The target was the enamine deaminase RidA from Halobacteriales.

Target sequence: MRRTTVLRGDAEDPAVANGVVTHHPDHDRVRLSGMTWPEGTPAEQARHLLAYVETLLEREVGGEMADVTYLRFFLREGHADEATREAIEAVEREFFEAPALPGTTMVGVADLLVEGPAFELEVEAMVPTRDREVETRRLSPGPDGTDRGR

Starting minibinder sequence: MKEDDFVWLSFRAKNKGQDYLLMVQLPSDDPEDIRKALAAGEAILEKFGDDPDPVEVLKARTKAFREIAENR

Here is the predicted structure of the unmutated complex.
Amino acid sequence: MRRTTVLRGDAEDPAVANGVVTHHPDHDRVRLSGMTWPEGTPAEQARHLLAYVETLLEREVGGEMADVTYLRFFLREGHADEATREAIEAVEREFFEAPALPGTTMVGVADLLVEGPAFELEVEAMVPTRDREVETRRLSPGPDGTDRGR
Amino acid sequence: MKEDDFVWLSFRAKNKGQDYLLMVQLPSDDPEDIRKALAAGEAILEKFGDDPDPVEVLKARTKAFREIAENR
Repeated sequence: MRRTTVLRGDAEDPAVANGVVTHHPDHDRVRLSGMTWPEGTPAEQARHLLAYVETLLEREVGGEMADVTYLRFFLREGHADEATREAIEAVEREFFEAPALPGTTMVGVADLLVEGPAFELEVEAMVPTRDREVETRRLSPGPDGTDRGR
Repeated sequence: MKEDDFVWLSFRAKNKGQDYLLMVQLPSDDPEDIRKALAAGEAILEKFGDDPDPVEVLKARTKAFREIAENR
């Protein structure tokens, strides 16, 4: 089985992959390791993380947010409340729409292994290969379609 | 450096028959810095040769990108 290992440069010395793409005959399966954002409100953290996911899927895997099948949120004690859930769900509406809504789990946990984040997020996606050729892609510095949550 | 003034840049690498996607943060959204970062990223990959250690490539690019953003 072929795979692509995702590594992110915001960690000083990664001990594990930040994600794995496994290549199947008619789709790619994407699994992203739990991610955190160090600052901001829960909504701001969710927006940063989901924008990163969108960038990875669209620019690097040839997919879109509609290909996201599952989200798991692990909420730090003190943030495992309805206000946090509602804030995250409002952000999810910015990135997902029917009929392609992802499954979602939100659960409270005793703590996270880092200070700052309100939650940790795991993501799964399945990206159809759609008979298109695989190409090496670069991020485009376009204000219209890349940095602004598309 | 602000959180909203950055972009993610990516590079593909192969090491020991394994494919890697290296996602590197550039702490700048300035088009000139992005252009410099893309060029630097390719030059760094070339210096590592045919079977680069992806963690070392990632560290080298992260350092170079920070320097680009700070020396503008």

Every structure and outcome described here was predicted by computation, not measured.

## Design 1

Replacing binder Glu3 with Thr and Lys59 with Asn gave a design that ranked far worse than the start. Glu3, in a loop, had only grazed target His48, as Lys59, in the second helix, had grazed target Glu12. The variant could not be placed reliably, and such faint contacts did not explain the drop.

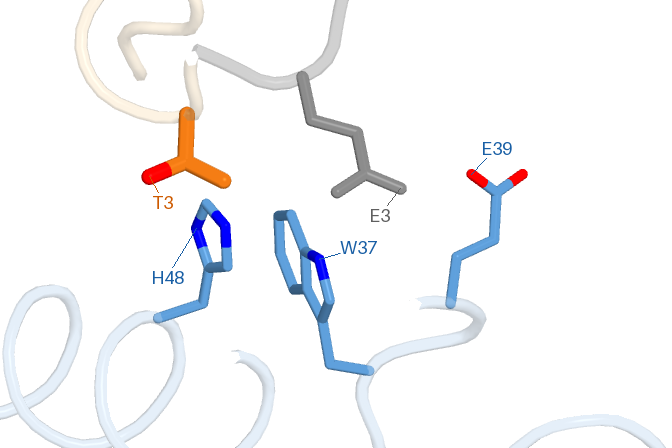
Glu3 to Thr, overlaid on the earlier pose, with the old side chain gray, the new one orange, and target Trp37, Glu39 and His48 blue. These views use one predicted model apiece and draw its polar contacts as dashes; only those that persist from model to model count as bonds in the text.

## Design 2

Phe6 to Val with Asp19 to Phe ranked about the same, so the start remained the working design. Loop position 6 lost its contact with target Trp37, and the pose shifted. In the second strand, position 19 traded a salt bridge to target Arg2 for packing against it, while keeping its backbone hydrogen bond to target Thr5.

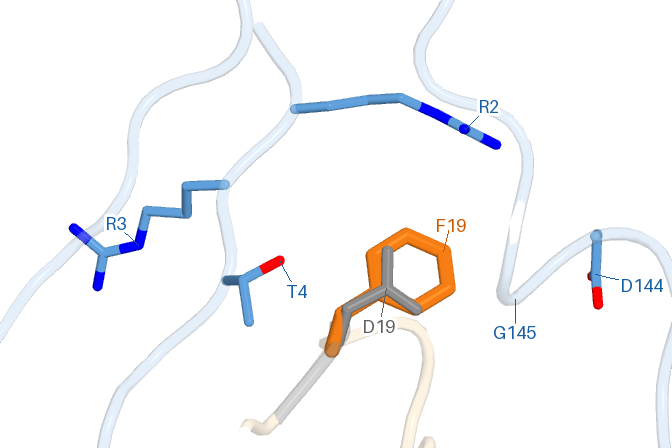
Asp19 to Phe beside target Arg2, Arg3 and Thr4.

## Design 3

Leu21 to Phe and Gln25 to Phe, both in the second strand, ranked far better and gave the new working design. Leu21 had rested against target Val6 and Glu60. The larger ring also reached target Thr4, Val21 and Leu56, probably filling a partly hydrophobic hollow between strands and helix, and the backbone bonds to target Thr5 and Leu7 survived.

Where Gln25 had skimmed target Trp37, Phe25 lay against both Trp37 and His48, rings that suit an aromatic partner. Binder Phe6 and Trp8 gained contacts too. Either replacement could have contributed.

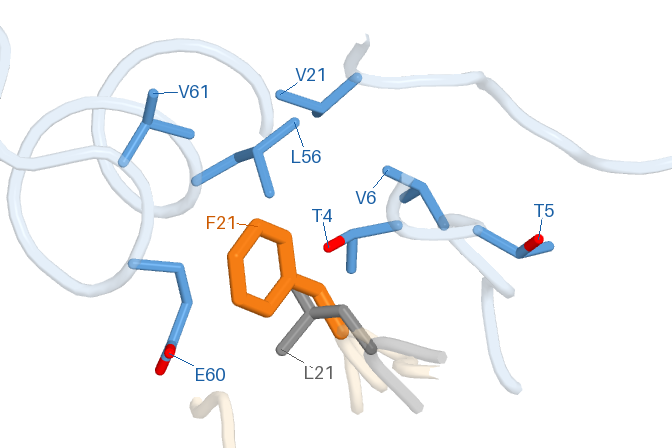
Leu21 to Phe among target Thr4, Val6, Val21, Leu56 and Glu60.

## Design 4

With Phe21 to Leu and Phe25 to Glu, the binder ranked worse. Leucine no longer reached target Thr4, Val21 or Leu56, and the charged Glu25 found no lasting partner. The pose moved, and binder Trp8 lost target Arg8, Trp37 and His48. Both phenylalanines stayed.

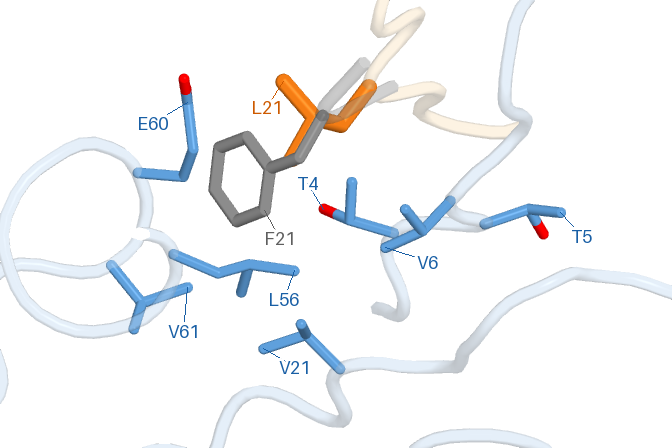
Phe21 to Leu facing target Val6, Val21 and Leu56.

## Design 5

Met1 to Arg, Phe6 to Pro and Phe11 to Lys together ranked far worse. Phe6 had lain against target His48 and Ala51, whereas Phe11 had only brushed target Glu60 and Met1 had no regular partner. No dependable complex emerged. Lost packing or a disturbed binder fold could have been responsible.

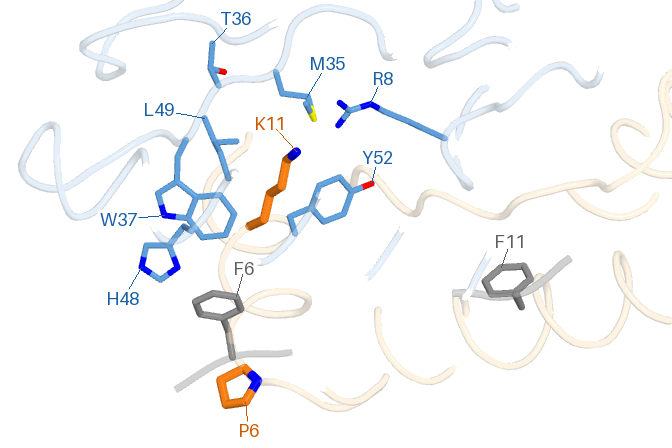
Phe6 to Pro and Phe11 to Lys, with target Trp37, His48 and Tyr52.

## Design 6

Combining Tyr20 to Asn with Phe21 to Tyr ranked far worse. Tyr20 had covered target Thr5 and Leu7, which a small polar side chain would do poorly. At position 21, tyrosine may have forced a hydroxyl among nonpolar target residues. Without a trustworthy pose, both ideas remained conjecture.

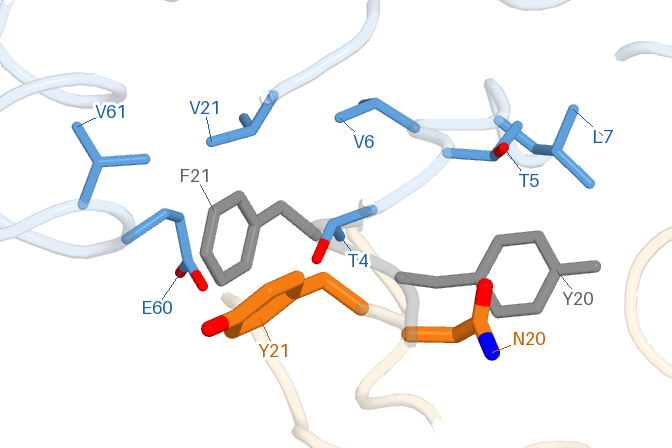
Tyr20 to Asn and Phe21 to Tyr near target Thr5, Val6, Leu7 and Val21.

## Design 7

Asn15 to Arg and Leu38 to Tyr ranked better, and both entered the working design. Position 15 made no consistent target contact before or after. In the first helix, Tyr38 just reached target Arg59, which leucine had not. So light a touch did not clearly explain the gain.

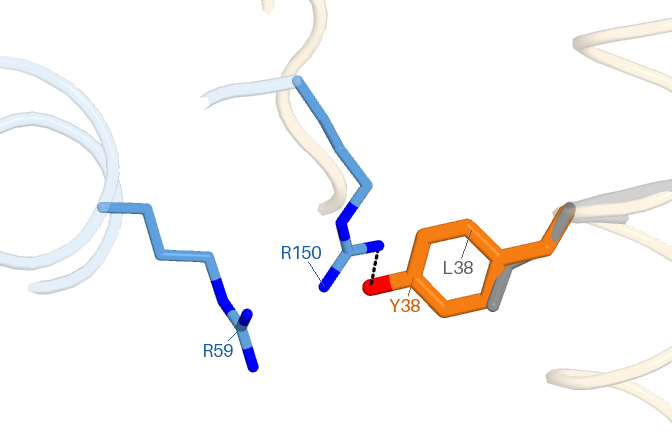
Leu38 to Tyr with target Arg59 and Arg150.

## Design 8

The design carrying Phe6 to Lys and Arg12 to Lys ranked far worse. Lys6 gave up the packing against target His48 and Ala51. In the first strand, Arg12 had held target Glu60 through a salt bridge and a hydrogen bond to its backbone, while Lys12 merely leaned on it in a shifted pose. Arginine's branched tip may have mattered beyond its charge, although the two replacements were not separated.

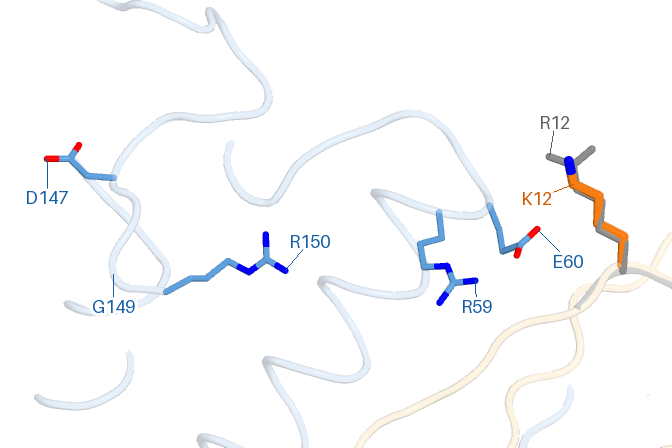
Arg12 to Lys beside target Arg59 and Glu60.

## Design 9

On its own, Thr62 to Lys ranked far worse. From the second helix, threonine had nestled against target Gly9 and hydrogen-bonded to its backbone. Lysine made only glancing contact with target Gly9 and Asp10, suggesting that a long, positive side chain fitted this loop badly.

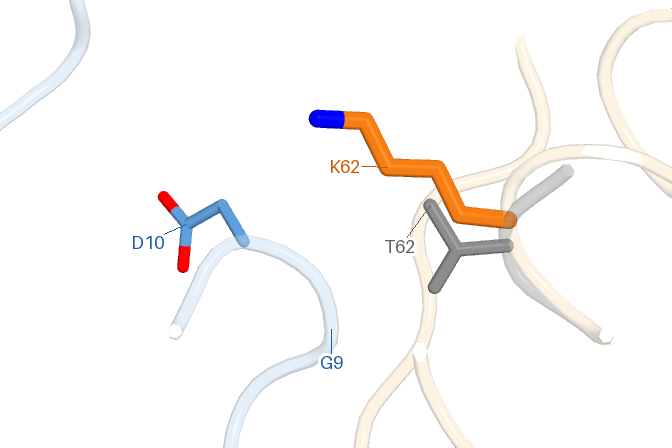
Thr62 to Lys beside target Gly9 and Asp10.

## Design 10

Lys47 to Ala, Arg61 to Leu and Thr62 to Asp ranked better and were all carried forward. Positions 47 and 61 had no stable target contacts in either form. Asp62, like Lys62, lost the hydrogen bond to target Gly9, so that bond was evidently dispensable here. The contacts did not explain the gain, though the binder's lower positive charge may have helped.

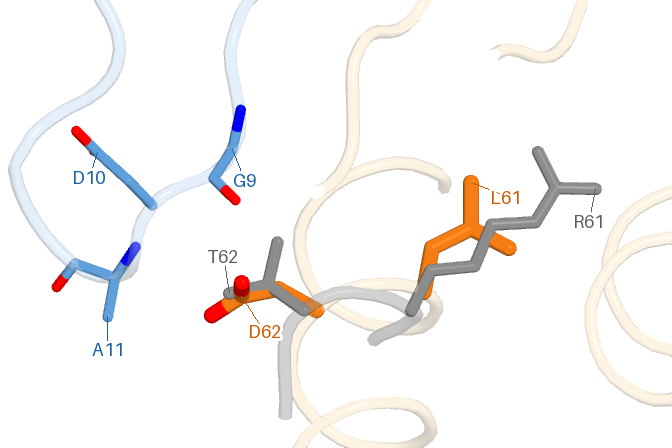
Thr62 to Asp and Arg61 to Leu near target Gly9, Asp10 and Ala11.

## Design 11

Ala13 to Val left the ranking essentially unchanged and was not kept. Neither side chain at this first-strand position engaged the target consistently.

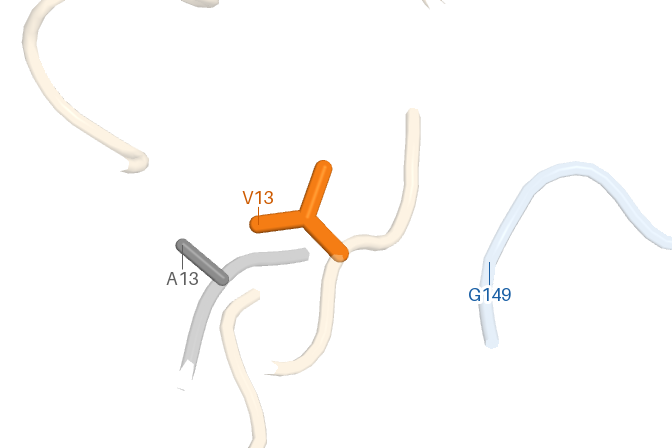
Ala13 to Val with target Gly149.

## Design 12

With Arg12 to Pro, Phe21 to Leu and Leu58 to Asn, the design ranked far worse. Proline lost arginine's bonds to target Glu60, and Leu21 fell short of target Thr4 and Val21. In the second helix, Leu58 had spanned target Leu7, Arg8 and Gly9. Asparagine packed against Gly9 alone, though it hydrogen-bonded to the Leu7 backbone. The pose shifted, and no single cause could be assigned.

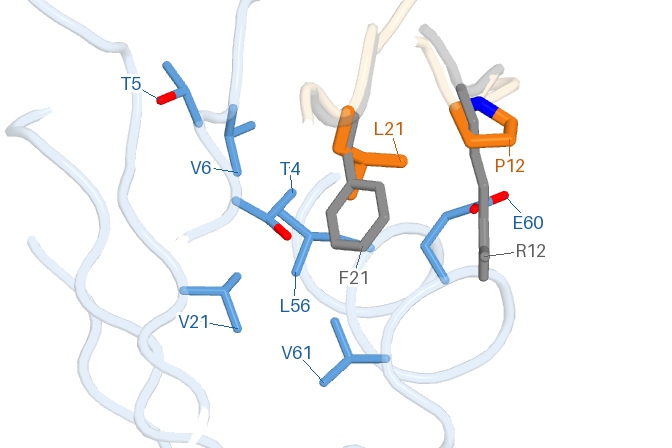
Phe21 to Leu and Arg12 to Pro, with target Val6, Leu56 and Glu60.

## Design 13

Glu46 to Lys plus Arg66 to Lys ranked about level with the working design, which stood. Position 46 had no persistent target partner, and position 66 lost only marginal contact with target Asp10 and Ala11.

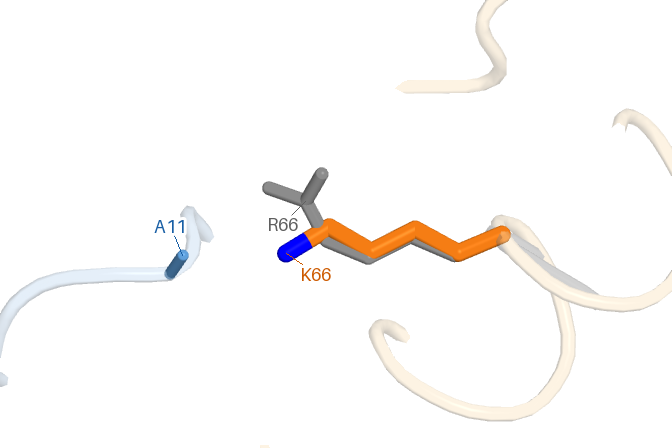
Arg66 to Lys near target Ala11, with the old binder overlaid on the new pose.

## Design 14

Phe65 to Ala ranked better and joined the working design. Neither residue made sustained contact with the target, so the interface offered no explanation. Removing a bulky ring may have let the second helix settle differently.

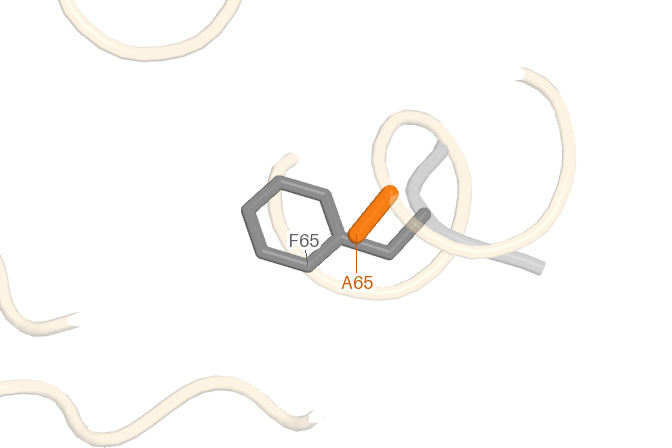
Phe65 to Ala, with no target residue near enough to draw.

## Design 15

Made alone, Phe21 to Leu ranked worse. The backbone bonds to target Thr5 and Leu7 remained, but packing against target Thr4, Val21 and Leu56 disappeared, as did a salt bridge from binder Glu3 to target Arg47. This isolated the value of Phe21, which probably came from filling the hollow more completely.

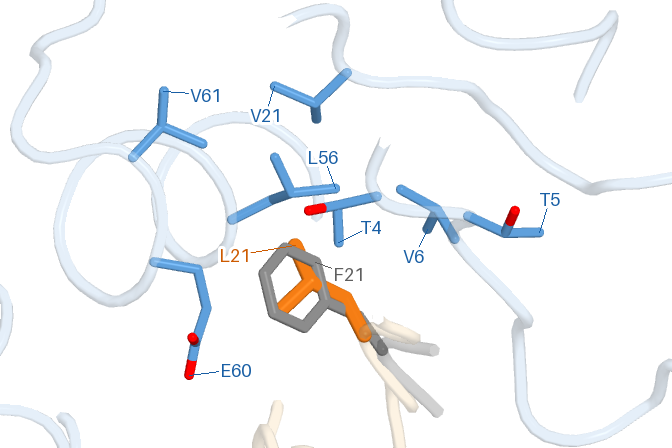
Phe21 to Leu among target Thr4, Val6, Val21 and Leu56.

## Design 16

Arg12 to Pro together with Phe21 to Leu ranked far worse. Leucine again missed target Thr4 and Val21, and proline lost hold of target Glu60. The drop exceeded that for leucine alone, pointing to an added cost at position 12. Proline lacks both arginine's charge and a backbone NH, so it may also have weakened the binder's strand.

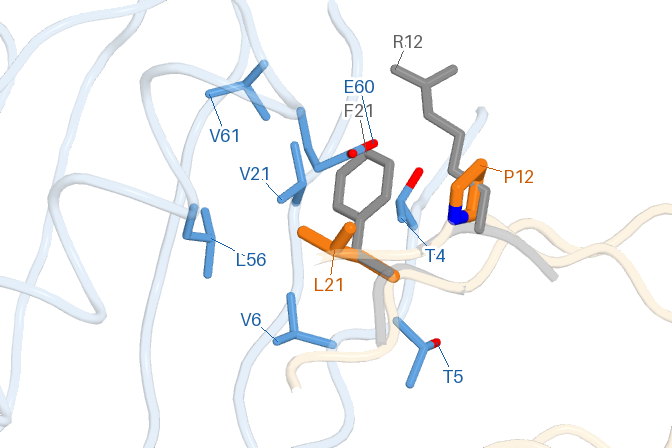
Arg12 to Pro and Phe21 to Leu, with target Thr4, Val21 and Glu60.

## Design 17

Gln18 to Leu made little difference to the ranking and was not adopted. Glutamine had hydrogen-bonded to target Thr5 and the backbone of target Arg3, whereas leucine kept no regular contact. Those bonds probably added little, as is common where water competes for them.

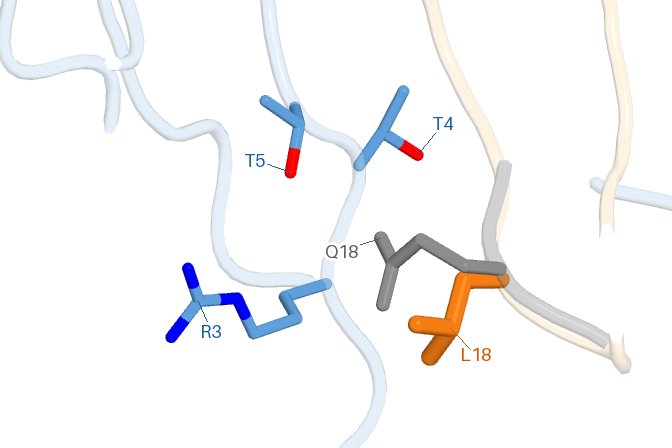
Gln18 to Leu beside target Arg3, Thr4 and Thr5.

## Design 18

Leu22 to Val with Asp62 to Glu ranked worse. The shorter Val22 hardly reached target Leu7, and binder Leu58 lost its contact there too. Glu62 gained packing against target Gly9, while the salt bridge from binder Glu3 to target Arg47 vanished. Uncovering Leu7 was a plausible cause, but neither replacement was tested alone.

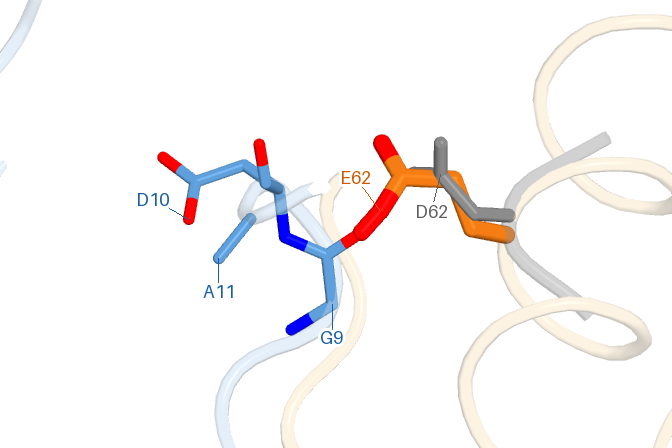
Asp62 to Glu near target Gly9, Asp10 and Ala11.

## What the predictions favored

Design 14 was the best overall and ranked far better than the start, with a confidently predicted interface. It carried Asn15 to Arg, Leu21 to Phe, Gln25 to Phe, Leu38 to Tyr, Lys47 to Ala, Arg61 to Leu, Thr62 to Asp and Phe65 to Ala.

Final sequence: MKEDDFVWLSFRAKRKGQDYFLMVFLPSDDPEDIRKAYAAGEAILEAFGDDPDPVEVLKALDKAAREIAENR

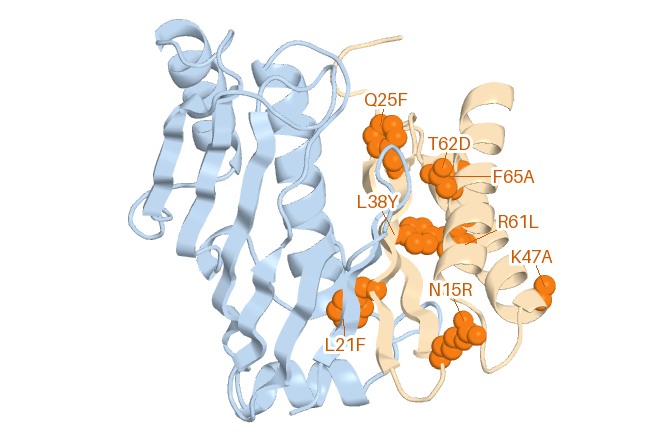
The final complex, with the target pale blue, the binder pale orange and side chains that differ from the start as orange spheres.

The predictions favored a binder strand whose positions 19, 21 and 23 paired with the backbone of target Thr5, Leu7 and Gly9. The best-supported interface side chains were Phe21, reaching target Val6, Val21 and Leu56, and Arg12, gripping target Glu60. Around them, aromatic Phe6, Trp8 and Phe25 covered the target's Trp37 and His48 patch, while Tyr20, Leu22, Pro54 and Leu58 gave target Leu7 a nonpolar cover. In the second helix, the predictions preferred alanine to phenylalanine at 65 and were consistent with a short side chain at 62.

The clearest things to avoid were leucine at 21, proline at 12 and lysine at 62. Tyrosine at 21, lysine at 12, proline or lysine at 6, glutamate at 25, and smaller or more polar residues around target Leu7 were also disfavored, though only in combination with other replacements.